# Mutating an antibody Fv against a Devosia HemN C-terminal domain-containing protein

Target, HemN C-terminal domain-containing protein from Devosia (possibly one domain of it): MGRDAVLEGAQPLDIEQLQLLAQGRSATASPQQLARIEAKGWLETVGGIHLITLTGRTLLERRPFNLG

Starting Fv, numbered sequentially along each chain: VH: QVQLVQSGAEVKKPGSSVKVSCKVSGGTFRISIYNWVRQAPGQGLEWMGRINPLFGRTNYAQKFQGRVTITADESTSTAYMELSSLRSEDTAVYYCARRYGNGSFYIWGQGTMVTVSS VL: DIQMTQSPSSLSASVGDRVTITCQASQDVDDLVNWYQHKPGKAPNLLISDGSKLQTGVPSRFSGSGSGTHFTFTISSLQPEDIATYYCQHFLNPENRTFGQGTKLEIK

In silico complex, binder last:
């Protein structure tokens, strides 16, 4: 069962921000809201730049995350 | 069936370094973030640091900053933790843990005992 | 760094008892707290994620609640196999993954 745990708790704001990042655009949410998304593992901040993770891309595709 | 297999127990002298390995088997290495946690005898769990191999990003607990180096080798699906300038209080079991997202340590290695003694 | 303070540090209870362990965070960590069980000679085991989410395969007698700075972990009916040390951990900040000091649980 663990595969859906990665996707659990996603809110419309989270999806919106991840879609922006996947399109190469800057995030628009507050630093606090982005920290929540990063805490879930869907984005990572590197050198001041927010980057969508592989887990975050899986969330956008709405696939069960397979951790085989 | 994903497993984290750690290197064997080590005995070290004060002032030396130790490098513990954590090999991922049965799964994809770069999809996850690898964390290192230790437990000294009679003490609680202590987070040491982490690496995201996808971006090469590391973070270390302030206590270990300057003494710990965490690396990853994608070609061997192995994460490493090196702790330098060892002291007796570094005697502990060292665990690697793979997580989903930044927070949940859901798969753990078996632990590596490091003993620091004269 | 965000500190997690657990209470109590040790606890002795009888089989069937309700057991409650608390964690206080030094700053608001929203619901970003996990609870782990650690038995001697074994790796820690994740029981509860995100404040309250029961992990697969974990018995329903385990539960968690709270957000902000106050978190509660409960065993509704203590079983002999629940002898362990229990830890909370916040995961709000990737630079700071602090565990509570642990609660050692024993059976009377």

All structures and outcomes here are computed predictions, and none has been checked by experiment.

1. The first candidate carries heavy-chain F55V in CDR-H2 and light-chain G51A in CDR-L2. The starting design has no reliable placement on the target, so neither original residue has contacts to assign. Predicted binding is weaker. The candidate cannot be placed reliably either, which leaves the loss unexplained, and the starting design remains the running best.

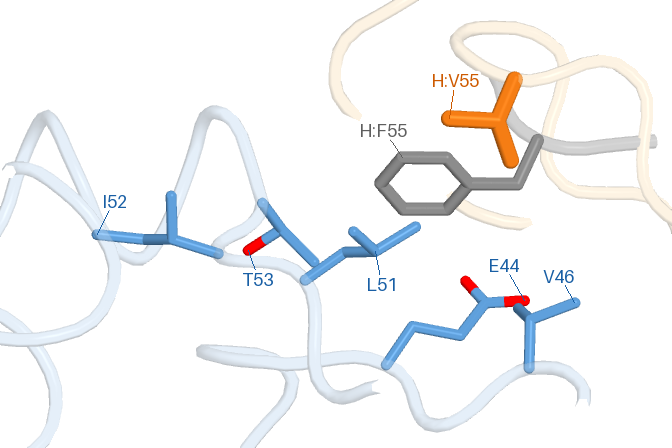
Heavy-chain F55V with target E44, V46, L51, I52 and T53, showing the old side chain in gray, the new one in orange and the target's residues in blue. Each close-up shows one of several predicted models, with close polar atoms joined by dashes; the text goes by what most predictions agree on, which may be fewer bonds.

2. Heavy-chain G103L adds a branched hydrophobic side chain to CDR-H3, at a glycine whose surroundings in the complex are uncertain. The modelled interaction is essentially unchanged. L103 finds no consistent partner on the target, so the added surface apparently goes unused. The mutation is not kept.

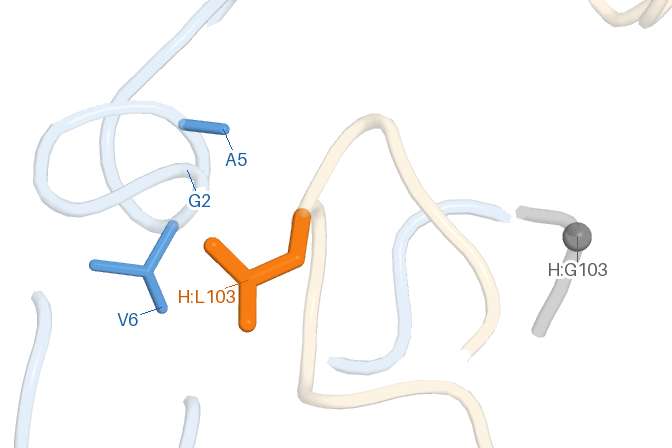
Heavy-chain G103L with target G2, A5 and V6, the old binder superimposed on the new pose.

3. This candidate combines heavy-chain F55V + F105S with light-chain K53T + L92F, touching the second and third CDRs of both chains. None of the original residues has dependable contacts. The candidate is less likely to bind, by the model, and it too lacks a settled pose. F55V has now appeared in two weaker predictions, but always in company, so the blame cannot be assigned. All four mutations are dropped.

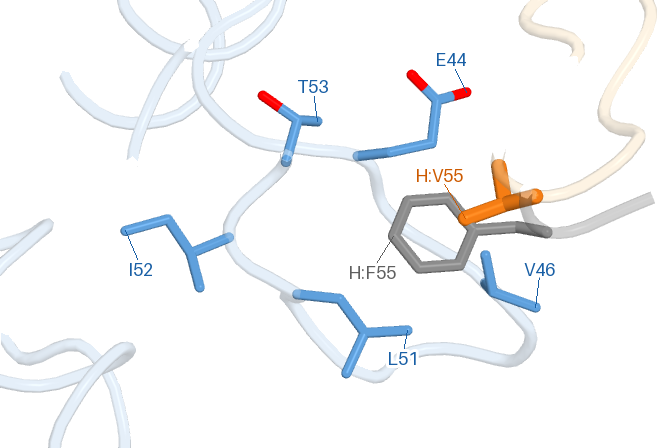
Heavy-chain F55V with target E44, V46, L51, I52 and T53.

4. Heavy-chain Y100T replaces a CDR-H3 aromatic ring, whose partners are unknown in the starting design, with a small polar side chain. Predicted binding stays about level. T100 only grazes target V6, probably too little contact to matter, and the running best keeps its tyrosine.

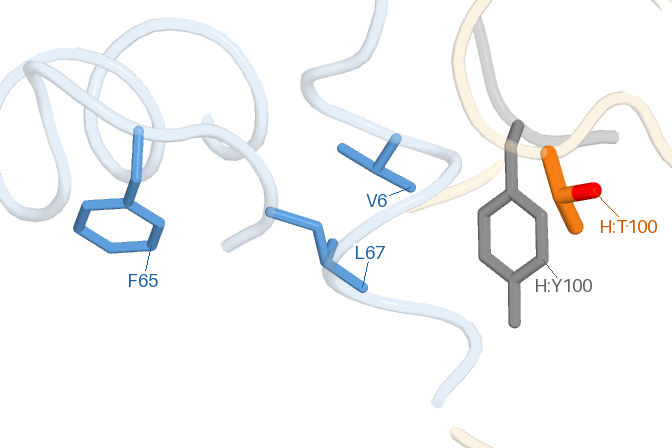
Heavy-chain Y100T with target V6, F65 and L67.

5. Light-chain L32A trims a CDR-L1 leucine that has no established contacts. The predicted effect is negative. Alanine offers less hydrophobic surface, but with the pose uncertain before and after, no particular interaction accounts for the result. L32 stays.

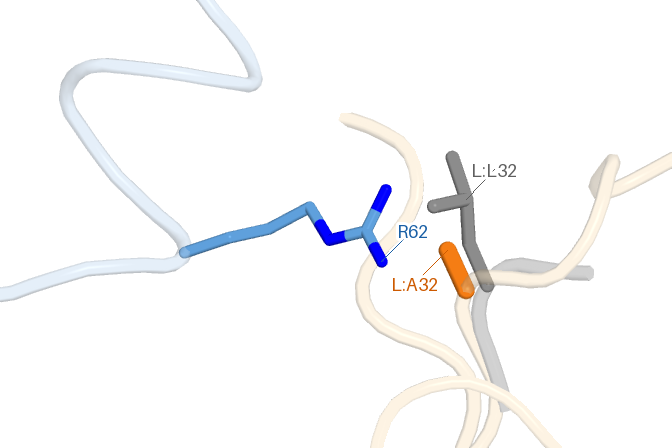
Light-chain L32A with target R62, the old binder superimposed on the new pose.

6. Heavy-chain I31M exchanges a β-branched CDR-H1 residue, again without assignable contacts, for a longer, unbranched one. This candidate is predicted to bind more tightly. It has a defined pose in which M31 packs against target L54 and its backbone hydrogen-bonds to target T55. The flexible methionine may fit against this helix more easily than isoleucine can. The candidate becomes the running best.

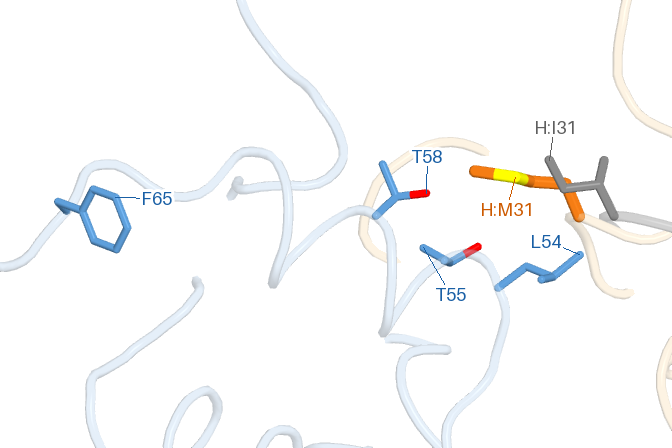
Heavy-chain I31M with target L54, T55, T58 and F65.

7. Next door in CDR-H1, heavy-chain R30F changes an arginine that lies against target L54. The model sees little difference in binding. F30 makes only glancing contact with that leucine, so a more hydrophobic side chain brings no extra packing here. R30 is retained.

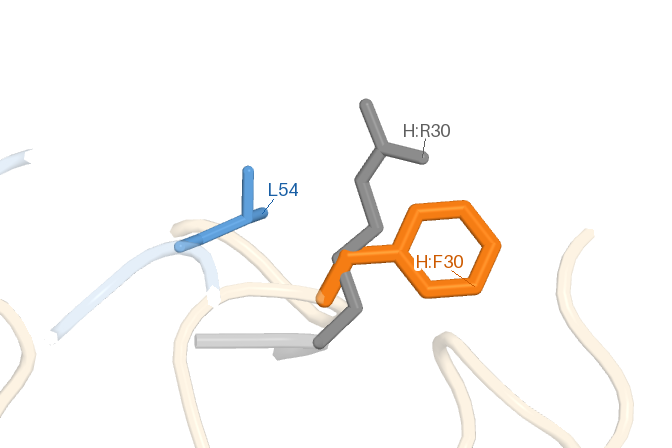
Heavy-chain R30F with target L54.

8. Heavy-chain R57T is paired with light-chain N93R. In CDR-H2, R57 forms salt bridges with target E38 and E44, packs along target E44, T45 and V46, and hydrogen-bonds to the T45 backbone. N93, in CDR-L3, has no persistent contact. The modelled interaction gets stronger. T57 hydrogen-bonds to target E44 and rests against V46, while R93 still has no regular partner. The contacts alone do not explain a gain that comes with losing salt bridges. Possibly the compact threonine fits beside the target strand at less cost in flexibility and desolvation, but neither mutation is tested alone. Both enter the running best.

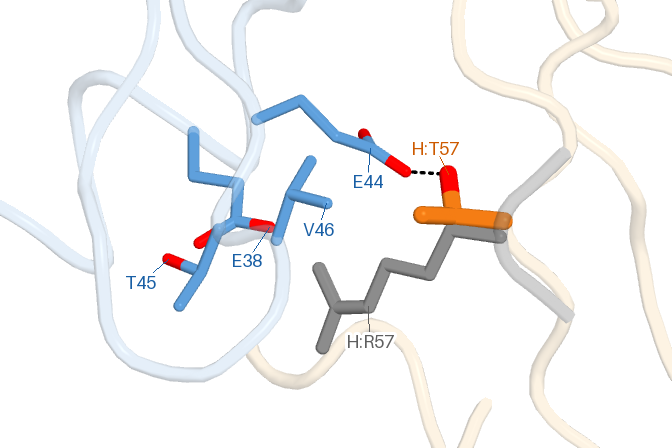
Heavy-chain R57T with target E38, E44, T45 and V46.

9. Light-chain D50N + P94T alters a CDR-L2 aspartate that forms a salt bridge with target K40 and a CDR-L3 proline that brushes target E38. The candidate is predicted to bind more weakly. Neutral N50 loses the salt bridge and only skims target E8, whereas T94 packs against E38. A backbone-to-backbone hydrogen bond between heavy-chain N102 and target A5 also disappears. Losing the charge partner for K40 is a plausible cause, though the changes are not separated. Neither mutation is carried forward.

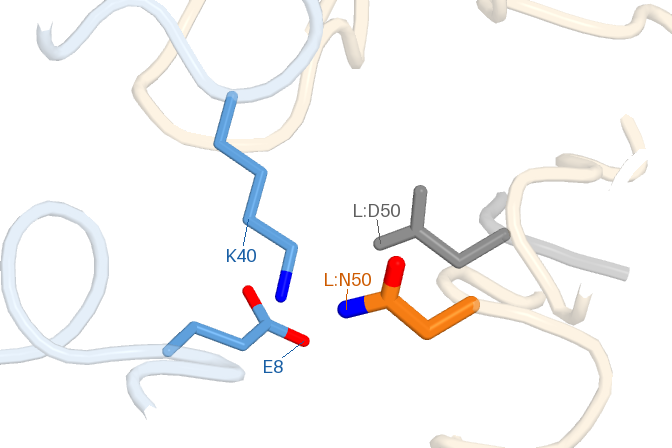
Light-chain D50N with target E8 and K40.

10. Heavy-chain L54E puts an acid in place of a CDR-H2 leucine that packs against target T53 and target L54. The predicted effect is positive. E54 keeps both packing partners and adds a hydrogen bond to the backbone of target L54, although the backbone bond from heavy-chain N102 to target A5 is lost here too. Target L54 lies at the start of a helix, where exposed backbone NH groups suit a carboxylate. Glutamate probably meets that need while its methylene groups preserve the packing. This is the new running best.

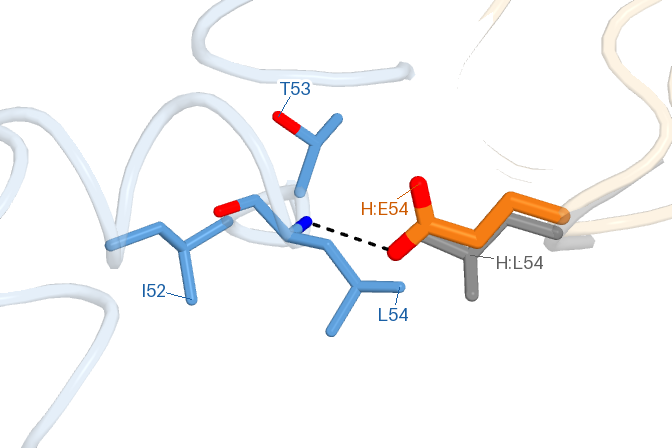
Heavy-chain L54E with target I52, T53 and L54.

11. The next candidate joins heavy-chain E54Y + F55Y + Y106V to light-chain P94Y. Heavy-chain E54 holds the packing and backbone hydrogen bond just described, and F55 lies against target E44, V46, L51 and T53. Y106, in CDR-H3, has no lasting contact, and P94 lightly touches target E38. Predicted binding is much weaker. Heavy-chain Y54 still packs against target L54 but loses the hydrogen bond and the T53 contact. Y55 also leaves T53, while keeping its other partners and hydrogen-bonding to the backbone of target I52. Neither V106 nor Y94 engages the target consistently. Removing the carboxylate from the helix start is a likely contributor, but any of the four mutations could share the cost. The running best is unchanged.

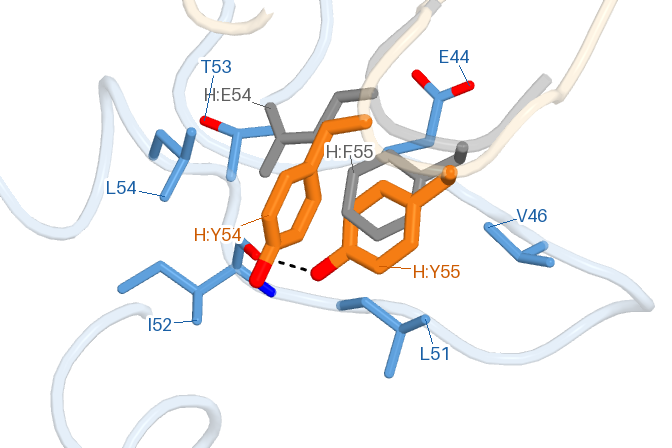
Heavy-chain F55Y and E54Y with target E44, V46, L51, I52, T53 and L54.

12. Heavy-chain F55V now comes alone, removing the ring that spans target E44, V46, L51 and T53. The modelled interaction gets far weaker. V55 reaches only E44, and light-chain D50 ends up near the like-charged target E8. Valine seems too short to cover the hydrophobic patch formed by target V46 and L51. As a single mutation, this is direct evidence that the model values a large side chain here, and F55 stays.

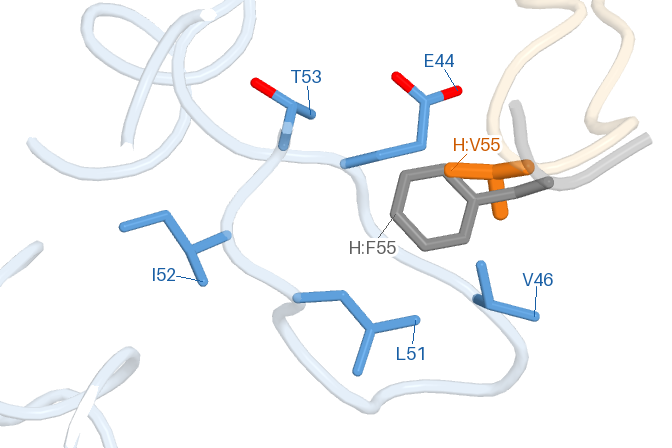
Heavy-chain F55V with target E44, V46, L51, I52 and T53.

13. Heavy-chain N52G + F55A + T57R + Y106F changes three CDR-H2 residues and one in CDR-H3. N52 packs against and hydrogen-bonds to target E44, F55 covers the patch around V46 and L51, and T57 bonds to E44 while touching V46. Y106 has no stable partner. By the model, this candidate is much less likely to bind, and it can no longer be placed with confidence. Shrinking F55 while removing two hydrogen-bonding partners of E44 plausibly undoes the loop's grip, in keeping with the valine result, though the individual shares are unknown. Nothing is kept.

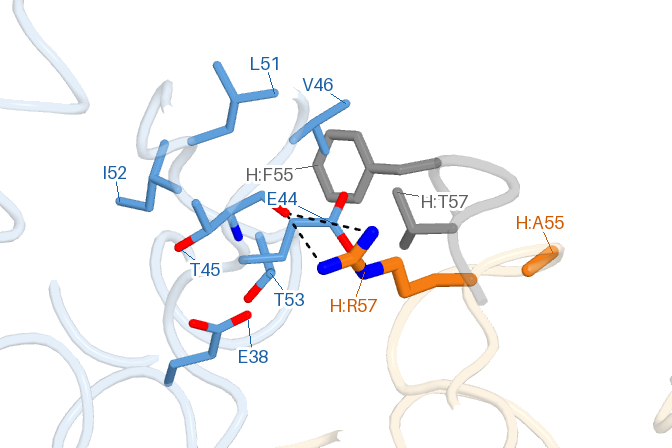
Heavy-chain T57R and F55A with target E38, E44, T45, V46, L51, I52 and T53.

14. Heavy-chain F55Y is combined with light-chain S49Y + F91Y + P94V. F55 sits on its usual patch, and the framework residue S49 makes no sustained contact. In CDR-L3, F91 packs against target A39 and P94 just reaches target E38. Predicted binding is stronger. Y55 keeps all the phenylalanine's partners, including T53, and hydrogen-bonds to the target I52 backbone. Y91 likewise keeps A39 and adds a hydrogen bond to target K40. Y49 now packs against target E8, and V94 against E38. Elsewhere on the light chain, R93 gains a hydrogen bond to target Q32, while D30 loses a salt bridge with target R36. Adding hydroxyls without sacrificing ring packing may explain part of the gain, but the credit belongs to the set. F55Y also appears in candidate 11, so it does not guarantee a favorable prediction. All four mutations pass into the running best.

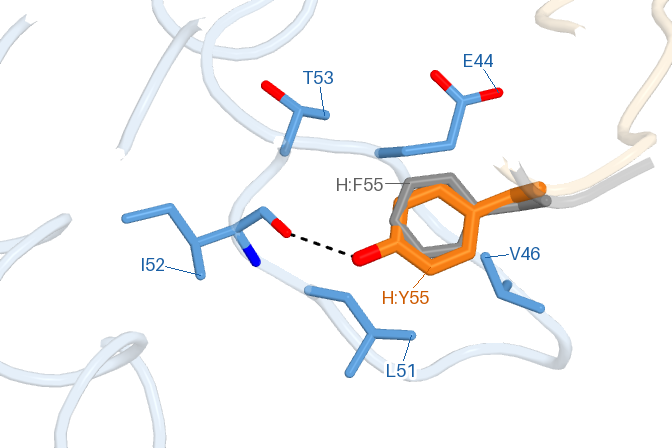
Heavy-chain F55Y with target E44, V46, L51, I52 and T53.

15. This candidate has heavy-chain Y100A + N102D in CDR-H3 and light-chain L92K + V94Y in CDR-L3. Y100 packs against target A5, N102 against K40, L92 against A35 and R36, and V94 against E38. The predicted effect is negative. A100 loses steady contact, D102 shifts to target V6, K92 only grazes target A35 and A39, and Y94 scarcely meets E38. Light-chain K53 gains packing against target E8, but light-chain D28 and R93 both lose their hydrogen bonds to target Q32. The light chain appears to sit less snugly on this helix, perhaps partly because lysine is a poor neighbor for target R36. No single cause is isolated, and the mutations are discarded.

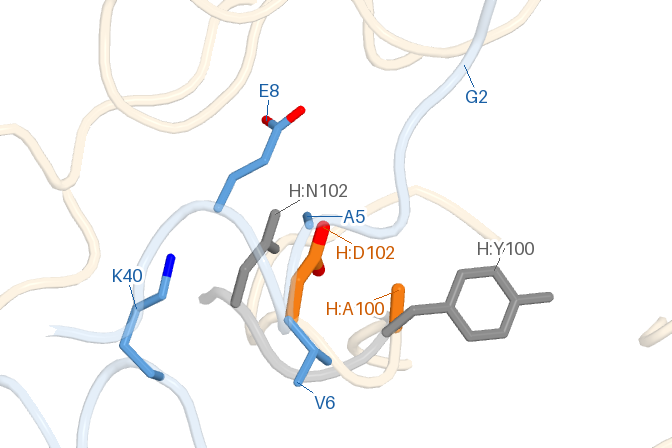
Heavy-chain N102D and Y100A with target G2, A5, V6, E8 and K40.

The best design overall is candidate 14, with heavy-chain I31M + L54E + F55Y + R57T and light-chain S49Y + F91Y + N93R + P94V. It is predicted to bind far more tightly than the starting design, and its interface is modelled with confidence.

Final Fv: VH: QVQLVQSGAEVKKPGSSVKVSCKVSGGTFRMSIYNWVRQAPGQGLEWMGRINPEYGTTNYAQKFQGRVTITADESTSTAYMELSSLRSEDTAVYYCARRYGNGSFYIWGQGTMVTVSS VL: DIQMTQSPSSLSASVGDRVTITCQASQDVDDLVNWYQHKPGKAPNLLIYDGSKLQTGVPSRFSGSGSGTHFTFTISSLQPEDIATYYCQHYLRVENRTFGQGTKLEIK

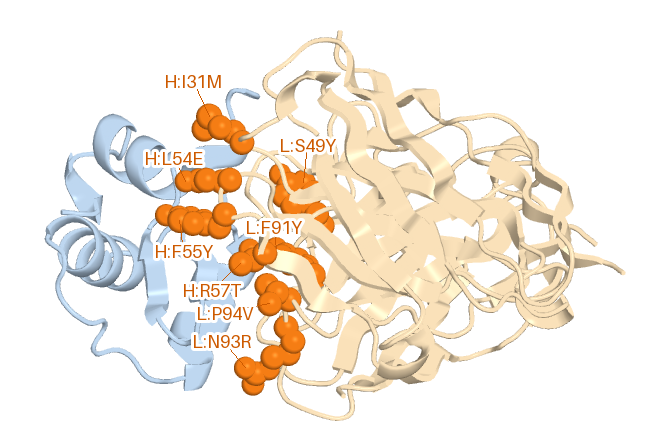
The whole final complex, with the target in pale blue, the binder in pale orange and the side chains that differ from the start as orange spheres.

Against this target, the predictions favor a CDR-H2 that combines packing with hydrogen bonds. Heavy-chain position 55 needs a large aromatic side chain over target V46 and L51. Position 54 favors glutamate, which reaches the backbone of target L54, and position 31 favors methionine against that same leucine. These have support from single mutations. In the final model, heavy-chain R50, N52 and T57 also surround target E44 with a positive charge and hydrogen bonds, while in CDR-H3, R99 bonds to the target A39 backbone and Y100 packs against A5.

The light-chain preferences are less certain, resting mostly on combined mutations and modelled contacts. They favor acidic D50 and the Y91 hydroxyl at target K40, with Y49 and basic K53 at target E8. Light-chain L32, L92 and V94 supply aliphatic packing along the target helix from A35 to E38, and the D28 backbone and R93 hydrogen-bond to target Q32.

The predictions argue most clearly against shrinking heavy-chain position 55. More tentatively, they disfavor neutralizing light-chain D50, trimming light-chain L32, and placing tyrosine at heavy-chain 54 or light-chain 94. Extra hydrophobicity at heavy-chain 30 or 103 brings no predicted gain, probably because those side chains find little to pack against.